# Nanobody edits at the interface with UPF0235 protein OP8BY_0833

The starting design is a 123-residue nanobody (VHH) that has no reliably modelled position on its target, the bacterial UPF0235 protein OP8BY_0833. All structures and binding effects described here are predicted by computation, and none is measured in the laboratory.

Target sequence: MAKTILTVRVQPKASKREIVPITATEFRVRLTSAPEKGRANRELLELLSEHLDLPLSRLKIVRGEKSRVKLVEIS

Starting design: QVQLVESGGGLVQAGGSLRLSCAASESLSHMFMMGWFRQAPGPEREFVATIFLKNGYTYYRNSVKGRFTISRDNAKNTVYLQMNNMKPEDTAVYYCAARGIFTTEDEDNSNYWGQGTQVTVSS

In silico complex, binder last:
Amino acid sequence: MAKTILTVRVQPKASKREIVPITATEFRVRLTSAPEKGRANRELLELLSEHLDLPLSRLKIVRGEKSRVKLVEIS
Amino acid sequence: QVQLVESGGGLVQAGGSLRLSCAASESLSHMFMMGWFRQAPGPEREFVATIFLKNGYTYYRNSVKGRFTISRDNAKNTVYLQMNNMKPEDTAVYYCAARGIFTTEDEDNSNYWGQGTQVTVSS
Repeated sequence: MAKTILTVRVQPKASKREIVPITATEFRVRLTSAPEKGRANRELLELLSEHLDLPLSRLKIVRGEKSRVKLVEIS
Repeated sequence: QVQLVESGGGLVQAGGSLRLSCAASESLSHMFMMGWFRQAPGPEREFVATIFLKNGYTYYRNSVKGRFTISRDNAKNTVYLQMNNMKPEDTAVYYCAARGIFTTEDEDNSNYWGQGTQVTVSS
């Protein structure tokens, strides 16, 4: 099965969590966590796990771990 | 391939209501999200509303919060957009979109769009 890649534009330290599509392949995600020590990345994966109803083990940031724009792989 | 067919567009007076429907050719359980985008003359296609089909969470463009409601009927494989208290600024072609959970080939095959339905709000 081919792997699916989501492009995610992340805004940490937001007042509320939000996940919305920008285009067919890109999402804007607002997270309440600070960006430090992987907190925002962890919240991103948890939010995606919840919204997609997929276990965390199927989600991985494969590019852009330290960038606002990240590629998340679903395996 | 999932096909999406919009219906329910038309002409409405400011302050009025319309309900759009988007019928999917497959079970909604095959998609992780469905939603609505719109394109007015000139500007780019903009996000309106989305529903995450596994958990039921909804998100709205700020300008439509409290006026528009997205919902679904799983038995009919259909997502709806109820548009109340409509304003001339809501005039646009409305597109239904869906993103599949599983793909076998590439990303473009997991993103589906309808043909669009015209909504016109007269003042």

Residues are numbered sequentially along each chain, without an antibody numbering scheme. Each trial edits the working design, meaning the best binder so far, and is compared with it.

## The binder's CDR2 and CDR3 loops

Trial 1 makes Phe52Tyr in CDR2, and the predicted effect on binding is detrimental. The edit adds a hydroxyl to an aromatic ring. Neither version docks convincingly, so contacts cannot explain the difference.

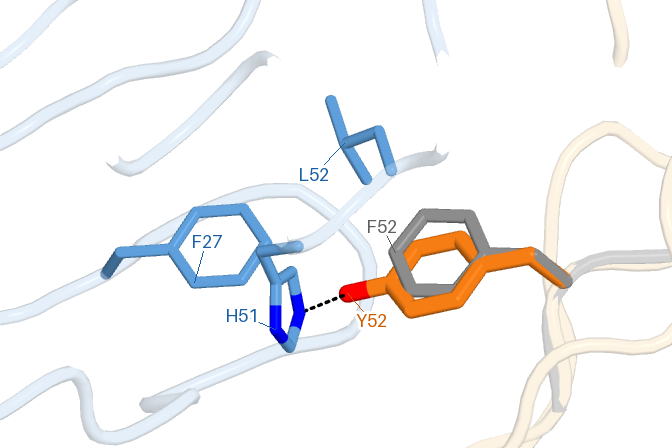
Phe52Tyr near target Phe27, His51 and Leu52, with the old binder laid onto the new pose and the old side chain in gray, the new one in orange and target residues in blue. Only one of the repeated predictions is pictured each time, with dashes for its possible hydrogen bonds; the discussion ignores those that don't recur across predictions.

Trial 2 makes Asn109Phe in CDR3. Next to the working design, this variant is predicted to bind worse. A small amide becomes a large hydrophobic ring, and the binder's placement remains uncertain.

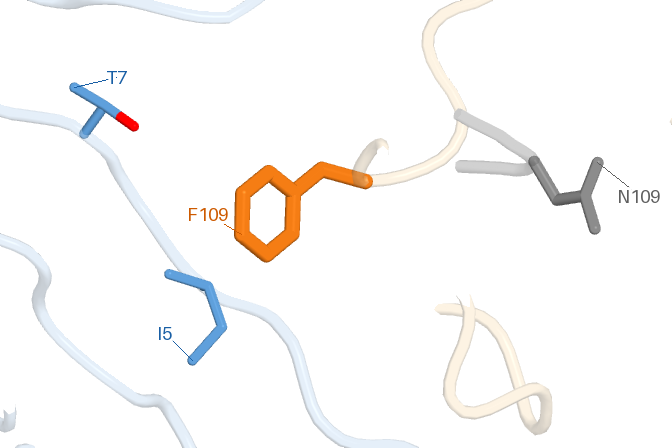
Asn109Phe near target Ile5 and Thr7, with the old binder laid onto the new pose.

In trial 3, predicted binding after Thr50Arg is weaker. This CDR2 edit replaces a compact polar side chain with a long, positively charged one, again without a dependable pose to interpret.

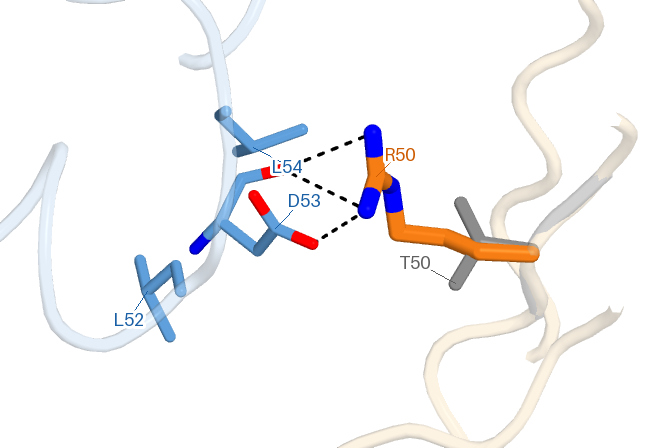
Thr50Arg near target Leu52, Asp53 and Leu54, with the old binder laid onto the new pose.

The Arg99Lys variant of trial 4 is expected to bind worse. The edit keeps a positive charge at this CDR3 position, and the model cannot place either version with confidence.

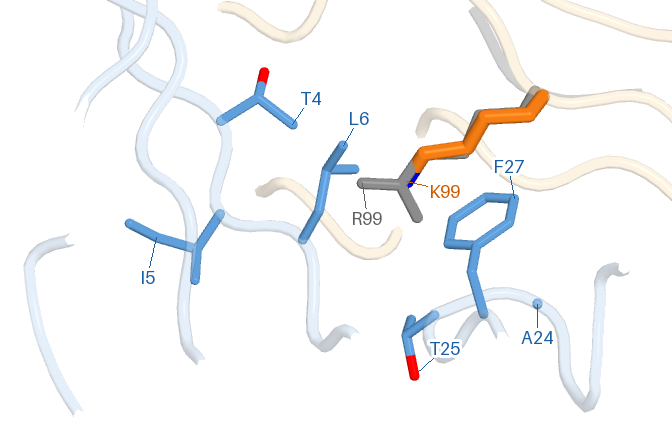
Arg99Lys near target Thr4, Ile5, Leu6, Ala24, Thr25 and Phe27.

Trial 5 combines Phe52Leu and Tyr57Ile, giving what is predicted to be a poorer binder. Both edits exchange CDR2 rings for branched aliphatic side chains. The pose stays unresolved, and their separate effects are unknown.

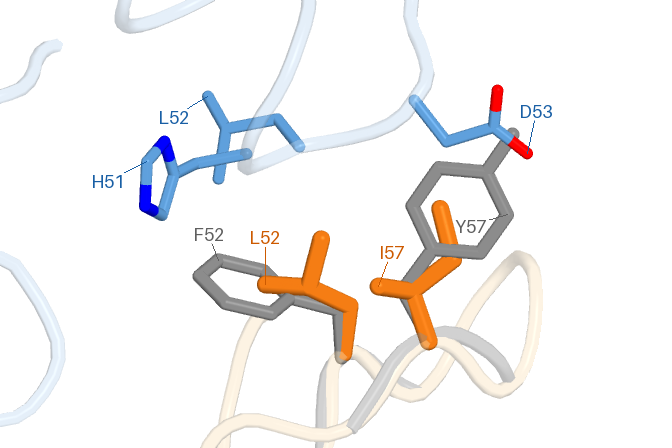
Phe52Leu and Tyr57Ile near target His51, Leu52 and Asp53, with the old binder laid onto the new pose.

Trial 6 pairs Asn55Asp in CDR2 with Thr104Ile in CDR3, and the computed effect is unfavorable. One edit adds a negative charge and the other removes a hydroxyl, but no reliable interface emerges to show which matters.

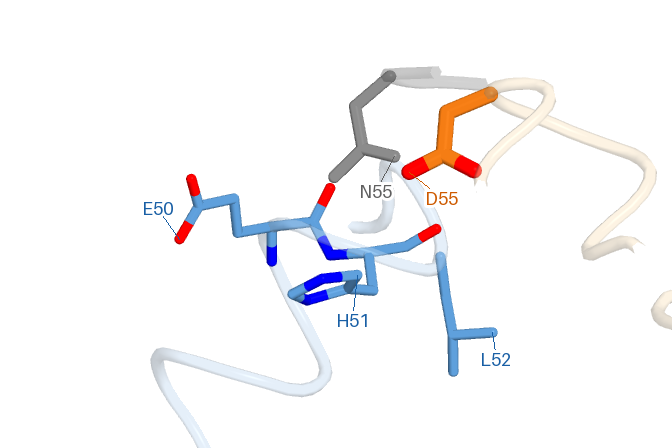
Asn55Asp near target Glu50, His51 and Leu52.

Trial 7 makes Ile101Leu and Asn111Asp in CDR3. This variant is predicted to bind less well than the working design. It moves a hydrophobic branch and turns an amide into an acid, with docking still undefined. The starting design therefore remains the working design.

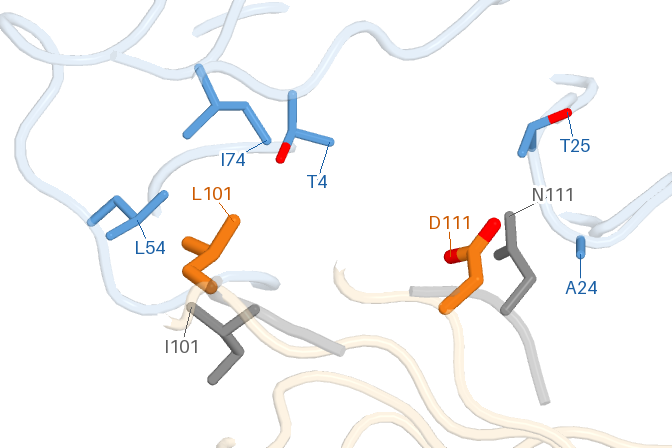
Ile101Leu and Asn111Asp near target Thr4, Ala24, Thr25, Leu54 and Ile74.

In trial 8, predicted binding after Arg99Met is stronger. The binder now adopts a defined pose, with Met99 against target Leu6 in a strand and Ala24 and Thr25 in a loop. Methionine is long and flexible like arginine and lysine, but uncharged, which plausibly suits this largely nonpolar patch. The edit is carried forward.

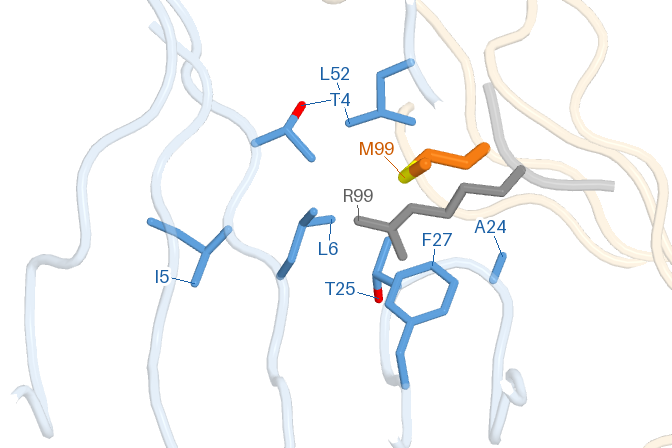
Arg99Met near target Thr4, Ile5, Leu6, Ala24, Thr25, Phe27 and Leu52.

## Around the target's Phe27 and Leu52

Trial 9 repeats Phe52Tyr, now alongside Met99, and the variant is expected to bind far worse. Binder Phe52 rests against target Ile19 and Phe27 in the strands and His51 and Leu52 in a helix. With tyrosine, the defined pose disappears. The added hydroxyl may be hard to accommodate in such a hydrophobic site, so Phe52 stays.

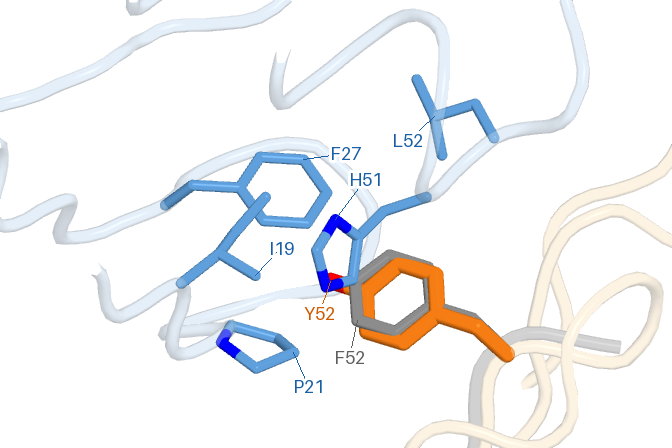
Phe52Tyr near target Ile19, Pro21, Phe27, His51 and Leu52.

Trial 10 makes Phe32Gly in CDR1, which is predicted to give a much better binder. The old ring lies against target Leu52 and Leu54, whereas glycine only grazes Leu52. In exchange, binder Met99 reaches target Leu52, and the backbone of binder Gly100 forms a hydrogen bond to target Thr4.

The ring may have been holding CDR3 away from the target, or glycine may allow the loops to settle differently. Either way, a hydrophobic contact can be worth giving up if neighboring residues then fit better. Gly32 joins the working design.

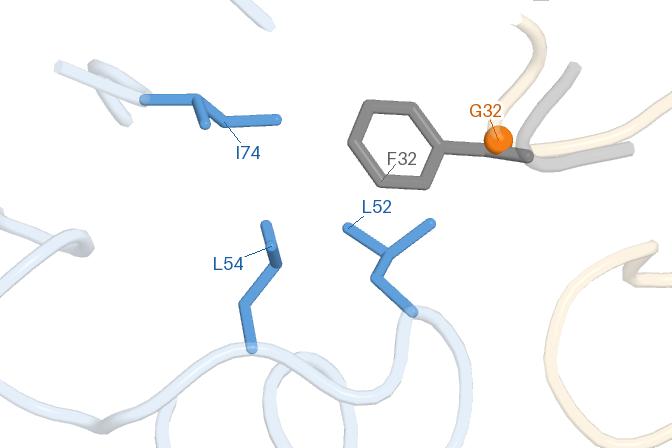
Phe32Gly near target Leu52, Leu54 and Ile74.

Trial 11 combines His30Ser in CDR1 with Asp108Ala in CDR3, and the predicted effect is favorable. Neither position makes a lasting contact with the target before or after. Elsewhere, binder Asn55 gains a hydrogen bond to the backbone of target His51, and binder Phe102 meets target Arg58, while binder Phe52 leaves target Ile19. The benefit seems indirect, perhaps arising from loop shape, and cannot be assigned to either edit alone. Both are carried forward.

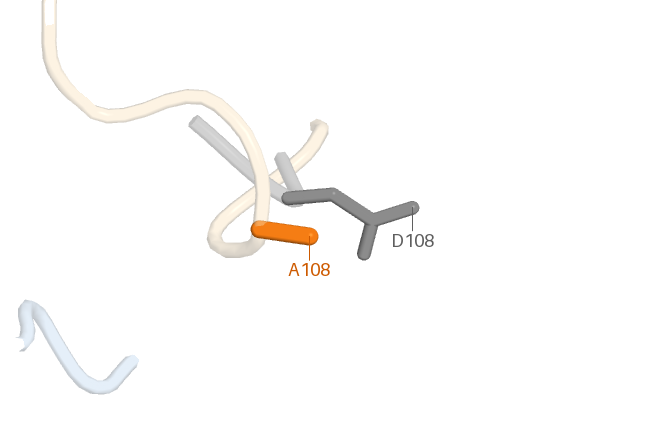
Asp108Ala, with no target residue close enough to be drawn.

Trial 12 makes Phe52Trp and Met99Val. Next to the working design, the variant is predicted to bind far worse. Binder Trp52 keeps target His51 and Leu52 and adds Ile19 and Phe27. However, where Met99 spans target Leu6, Ala24, Thr25, Phe27 and Leu52, the short Val99 touches only Ala24.

The hydrogen bonds from binder Asn55 to the target His51 backbone and from binder Ser110 to target Thr4 also go, and binder Lys65 comes near the like-charged target Lys16. Lost reach at position 99 is a plausible cause, though the larger ring may contribute. Neither edit is kept.

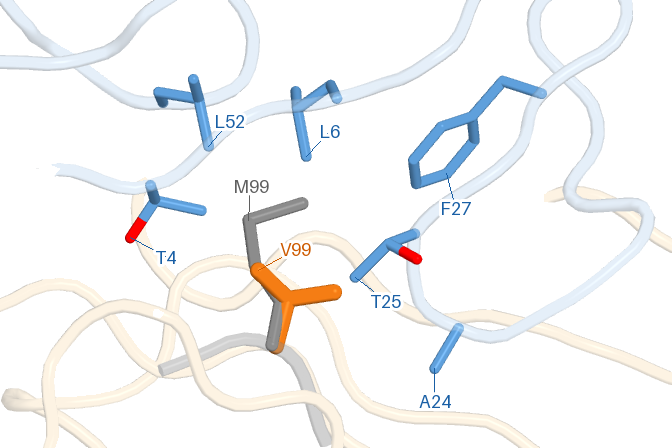
Met99Val near target Thr4, Leu6, Ala24, Thr25, Phe27 and Leu52.

In trial 13, predicted binding after Met99Leu alone is much weaker. Leucine retains target Leu6 and Leu52 but loses Ala24, Thr25 and Phe27. Binder Asn55 also loses its hydrogen bonds to the backbone of target Glu50 and His51. Hydrophobicity alone appears insufficient at position 99. Taken with the arginine, lysine and valine variants, this suggests a need for a side chain that is uncharged, long and unbranched. Met99 stays.

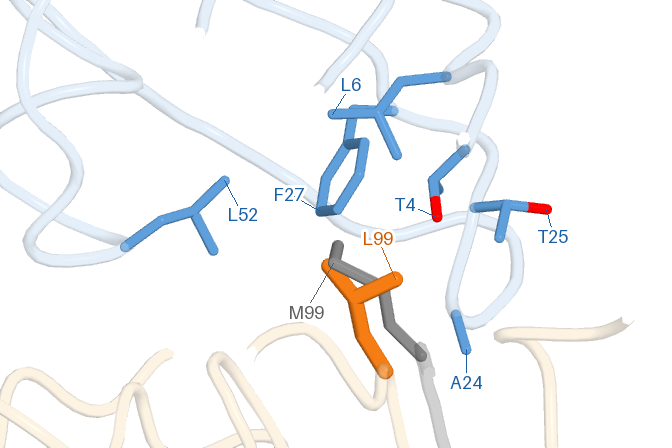
Met99Leu near target Thr4, Leu6, Ala24, Thr25, Phe27 and Leu52.

## The target's strands and the edges of the site

The Glu107Trp variant of trial 14 is expected to bind worse. In CDR3, Glu107 only brushes Ala2 and Lys3 at the target's N-terminus, and tryptophan merely skims Ala2. Binder Asn55 and Ser110 lose their hydrogen bonds to the target His51 backbone and Thr4, respectively, and binder Phe102 leaves target Arg58. The ring seems to find little to lie against, and removing an acid near a lysine may also cost something. The edit is dropped.

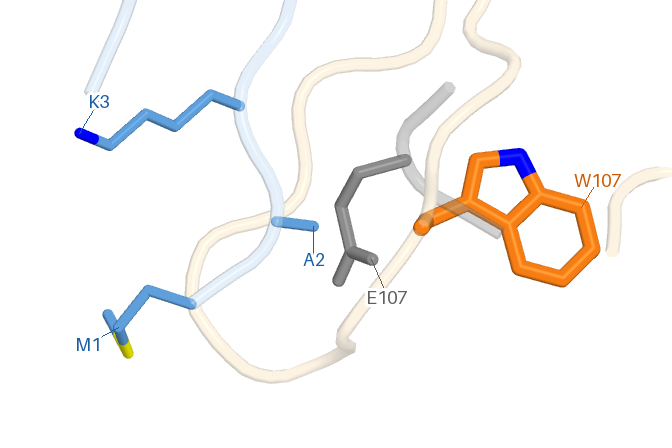
Glu107Trp near target Met1, Ala2 and Lys3.

Trial 15 pairs Met33Phe in CDR1 with Tyr59His in CDR2, yielding a far poorer binder by prediction. Phe33 keeps the methionine's contacts with target Ala24 and Phe27 and adds Pro21. Tyr59 lies against target Ile19 and His51 and hydrogen-bonds to the latter, whereas His59 instead bonds to target Glu18 and touches Val20.

Binder framework residues Phe37 and Phe47 both lose target Pro21, and binder Lys54 loses target Leu52. The binder appears to shift across the strands, through crowding at position 33, loss of the tyrosine's hold on the helix, or both. Neither edit is retained.

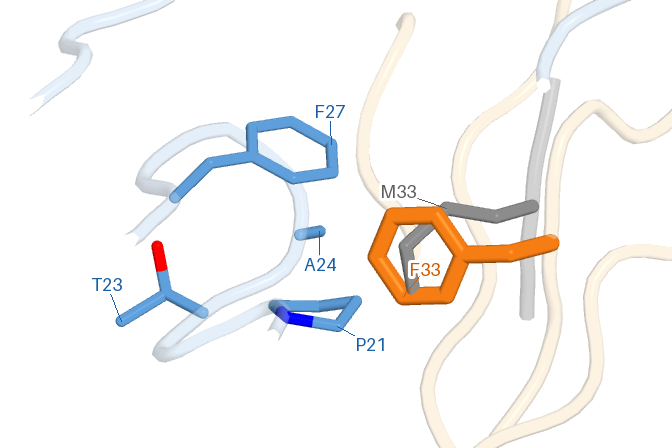
Met33Phe near target Pro21, Thr23, Ala24 and Phe27.

Trial 16 makes Lys54Thr in CDR2 and Asn111Asp in CDR3, with a strongly detrimental predicted effect. In the working design, binder Lys54 lies along target Leu52 and Asp53, and binder Asn111 hydrogen-bonds to target Thr23 and touches Thr25. The variant has no dependable pose. Threonine lacks lysine's reach and its positive charge beside an acid, while aspartate lacks asparagine's hydrogen-bond donor. Either loss could matter, and both edits are discarded.

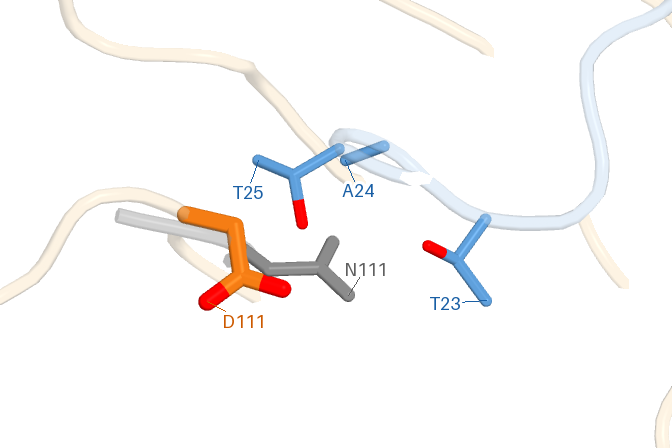
Asn111Asp near target Thr23, Ala24 and Thr25.

Trial 17 makes Ile101Gln and Ser110Arg in CDR3, and this variant is predicted to bind much less well than the working design. Ile101 sits against target Ile74, while the polar glutamine finds no stable partner. Ser110 touches and hydrogen-bonds to target Thr4, while arginine only grazes Ala2. Binder Gly100 also loses its bond to target Thr4, and binder Met99 leaves target Leu52. Together the edits appear to unseat CDR3, and they are not kept.

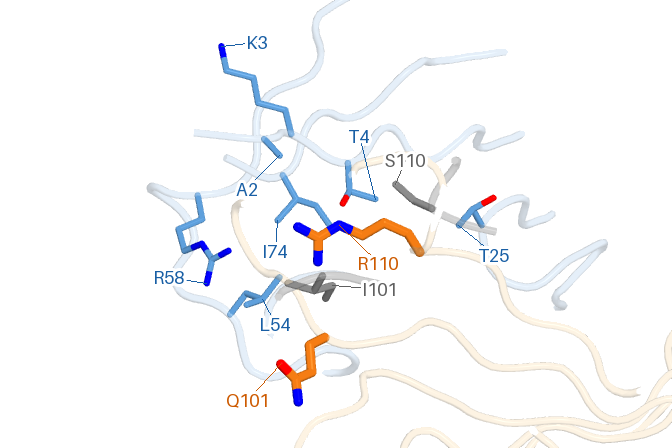
Ile101Gln and Ser110Arg near target Ala2, Lys3, Thr4, Thr25, Leu54, Arg58 and Ile74.

In trial 18, predicted binding after Asn55Asp, this time made alone, is weaker. Binder Asn55 hydrogen-bonds to the backbone of target Glu50 and His51. Aspartate still touches and bonds to His51, but the backbone bonds are gone, and binder Tyr57 loses its hydrogen bond and packing with target Glu50. A carboxylate cannot donate to backbone carbonyls and may be repelled by Glu50, which would account for these losses. Asn55 stays.

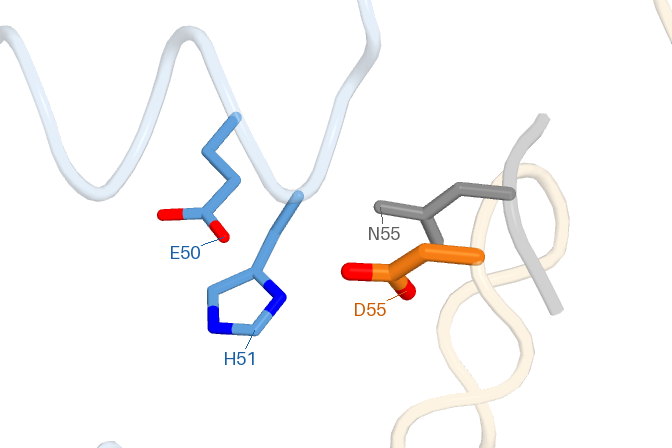
Asn55Asp near target Glu50 and His51.

## The interface as a whole

The best design is that of trial 11, carrying His30Ser, Phe32Gly, Arg99Met and Asp108Ala. It is predicted to bind far better than the starting design, and its modelled interface is moderately confident.

Final design: QVQLVESGGGLVQAGGSLRLSCAASESLSSMGMMGWFRQAPGPEREFVATIFLKNGYTYYRNSVKGRFTISRDNAKNTVYLQMNNMKPEDTAVYYCAAMGIFTTEDEANSNYWGQGTQVTVSS

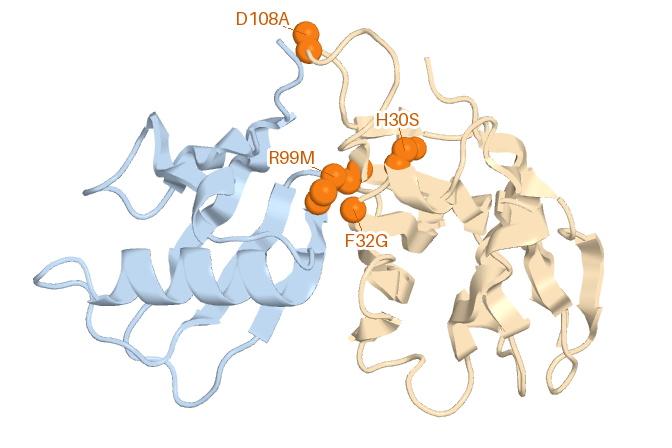
The whole final complex, with the target in pale blue, the binder in pale orange and the side chains that differ from the start as orange spheres.

The predictions favor a long, flexible, uncharged side chain at binder position 99, where methionine spans target Leu6, Ala24, Thr25, Phe27 and Leu52, together with glycine in place of a ring at binder position 32. On the target's helix, they favor binder Phe52 against His51 and Leu52, and a neutral amide at binder position 55 to bond with the backbone of Glu50 and His51. Binder Tyr57 and Tyr59 add packing and hydrogen bonds there, with binder Lys54 beside target Asp53.

Across the strands and loops, binder Met33 meets target Ala24 and Phe27, while binder Phe37, Phe47, Thr50 and Trp113 cover target Pro21 to Thr23. CDR3 supplies hydrogen bonds from the Gly100 backbone and the small Ser110 to target Thr4, and from Asn111 to target Thr23. Its hydrophobic Ile101 and Phe102 rest on target Ile74 and Arg58. Many of these residues are edited only in pairs or not at all, so their individual importance is less certain.

In the binder, the predictions argue against charged or branched side chains at position 99, tyrosine at 52, an acid at 55 and tryptophan at 107. They favor side chains that let CDR2 meet the helix while CDR3 reaches target Thr4, even at the cost of a contact elsewhere.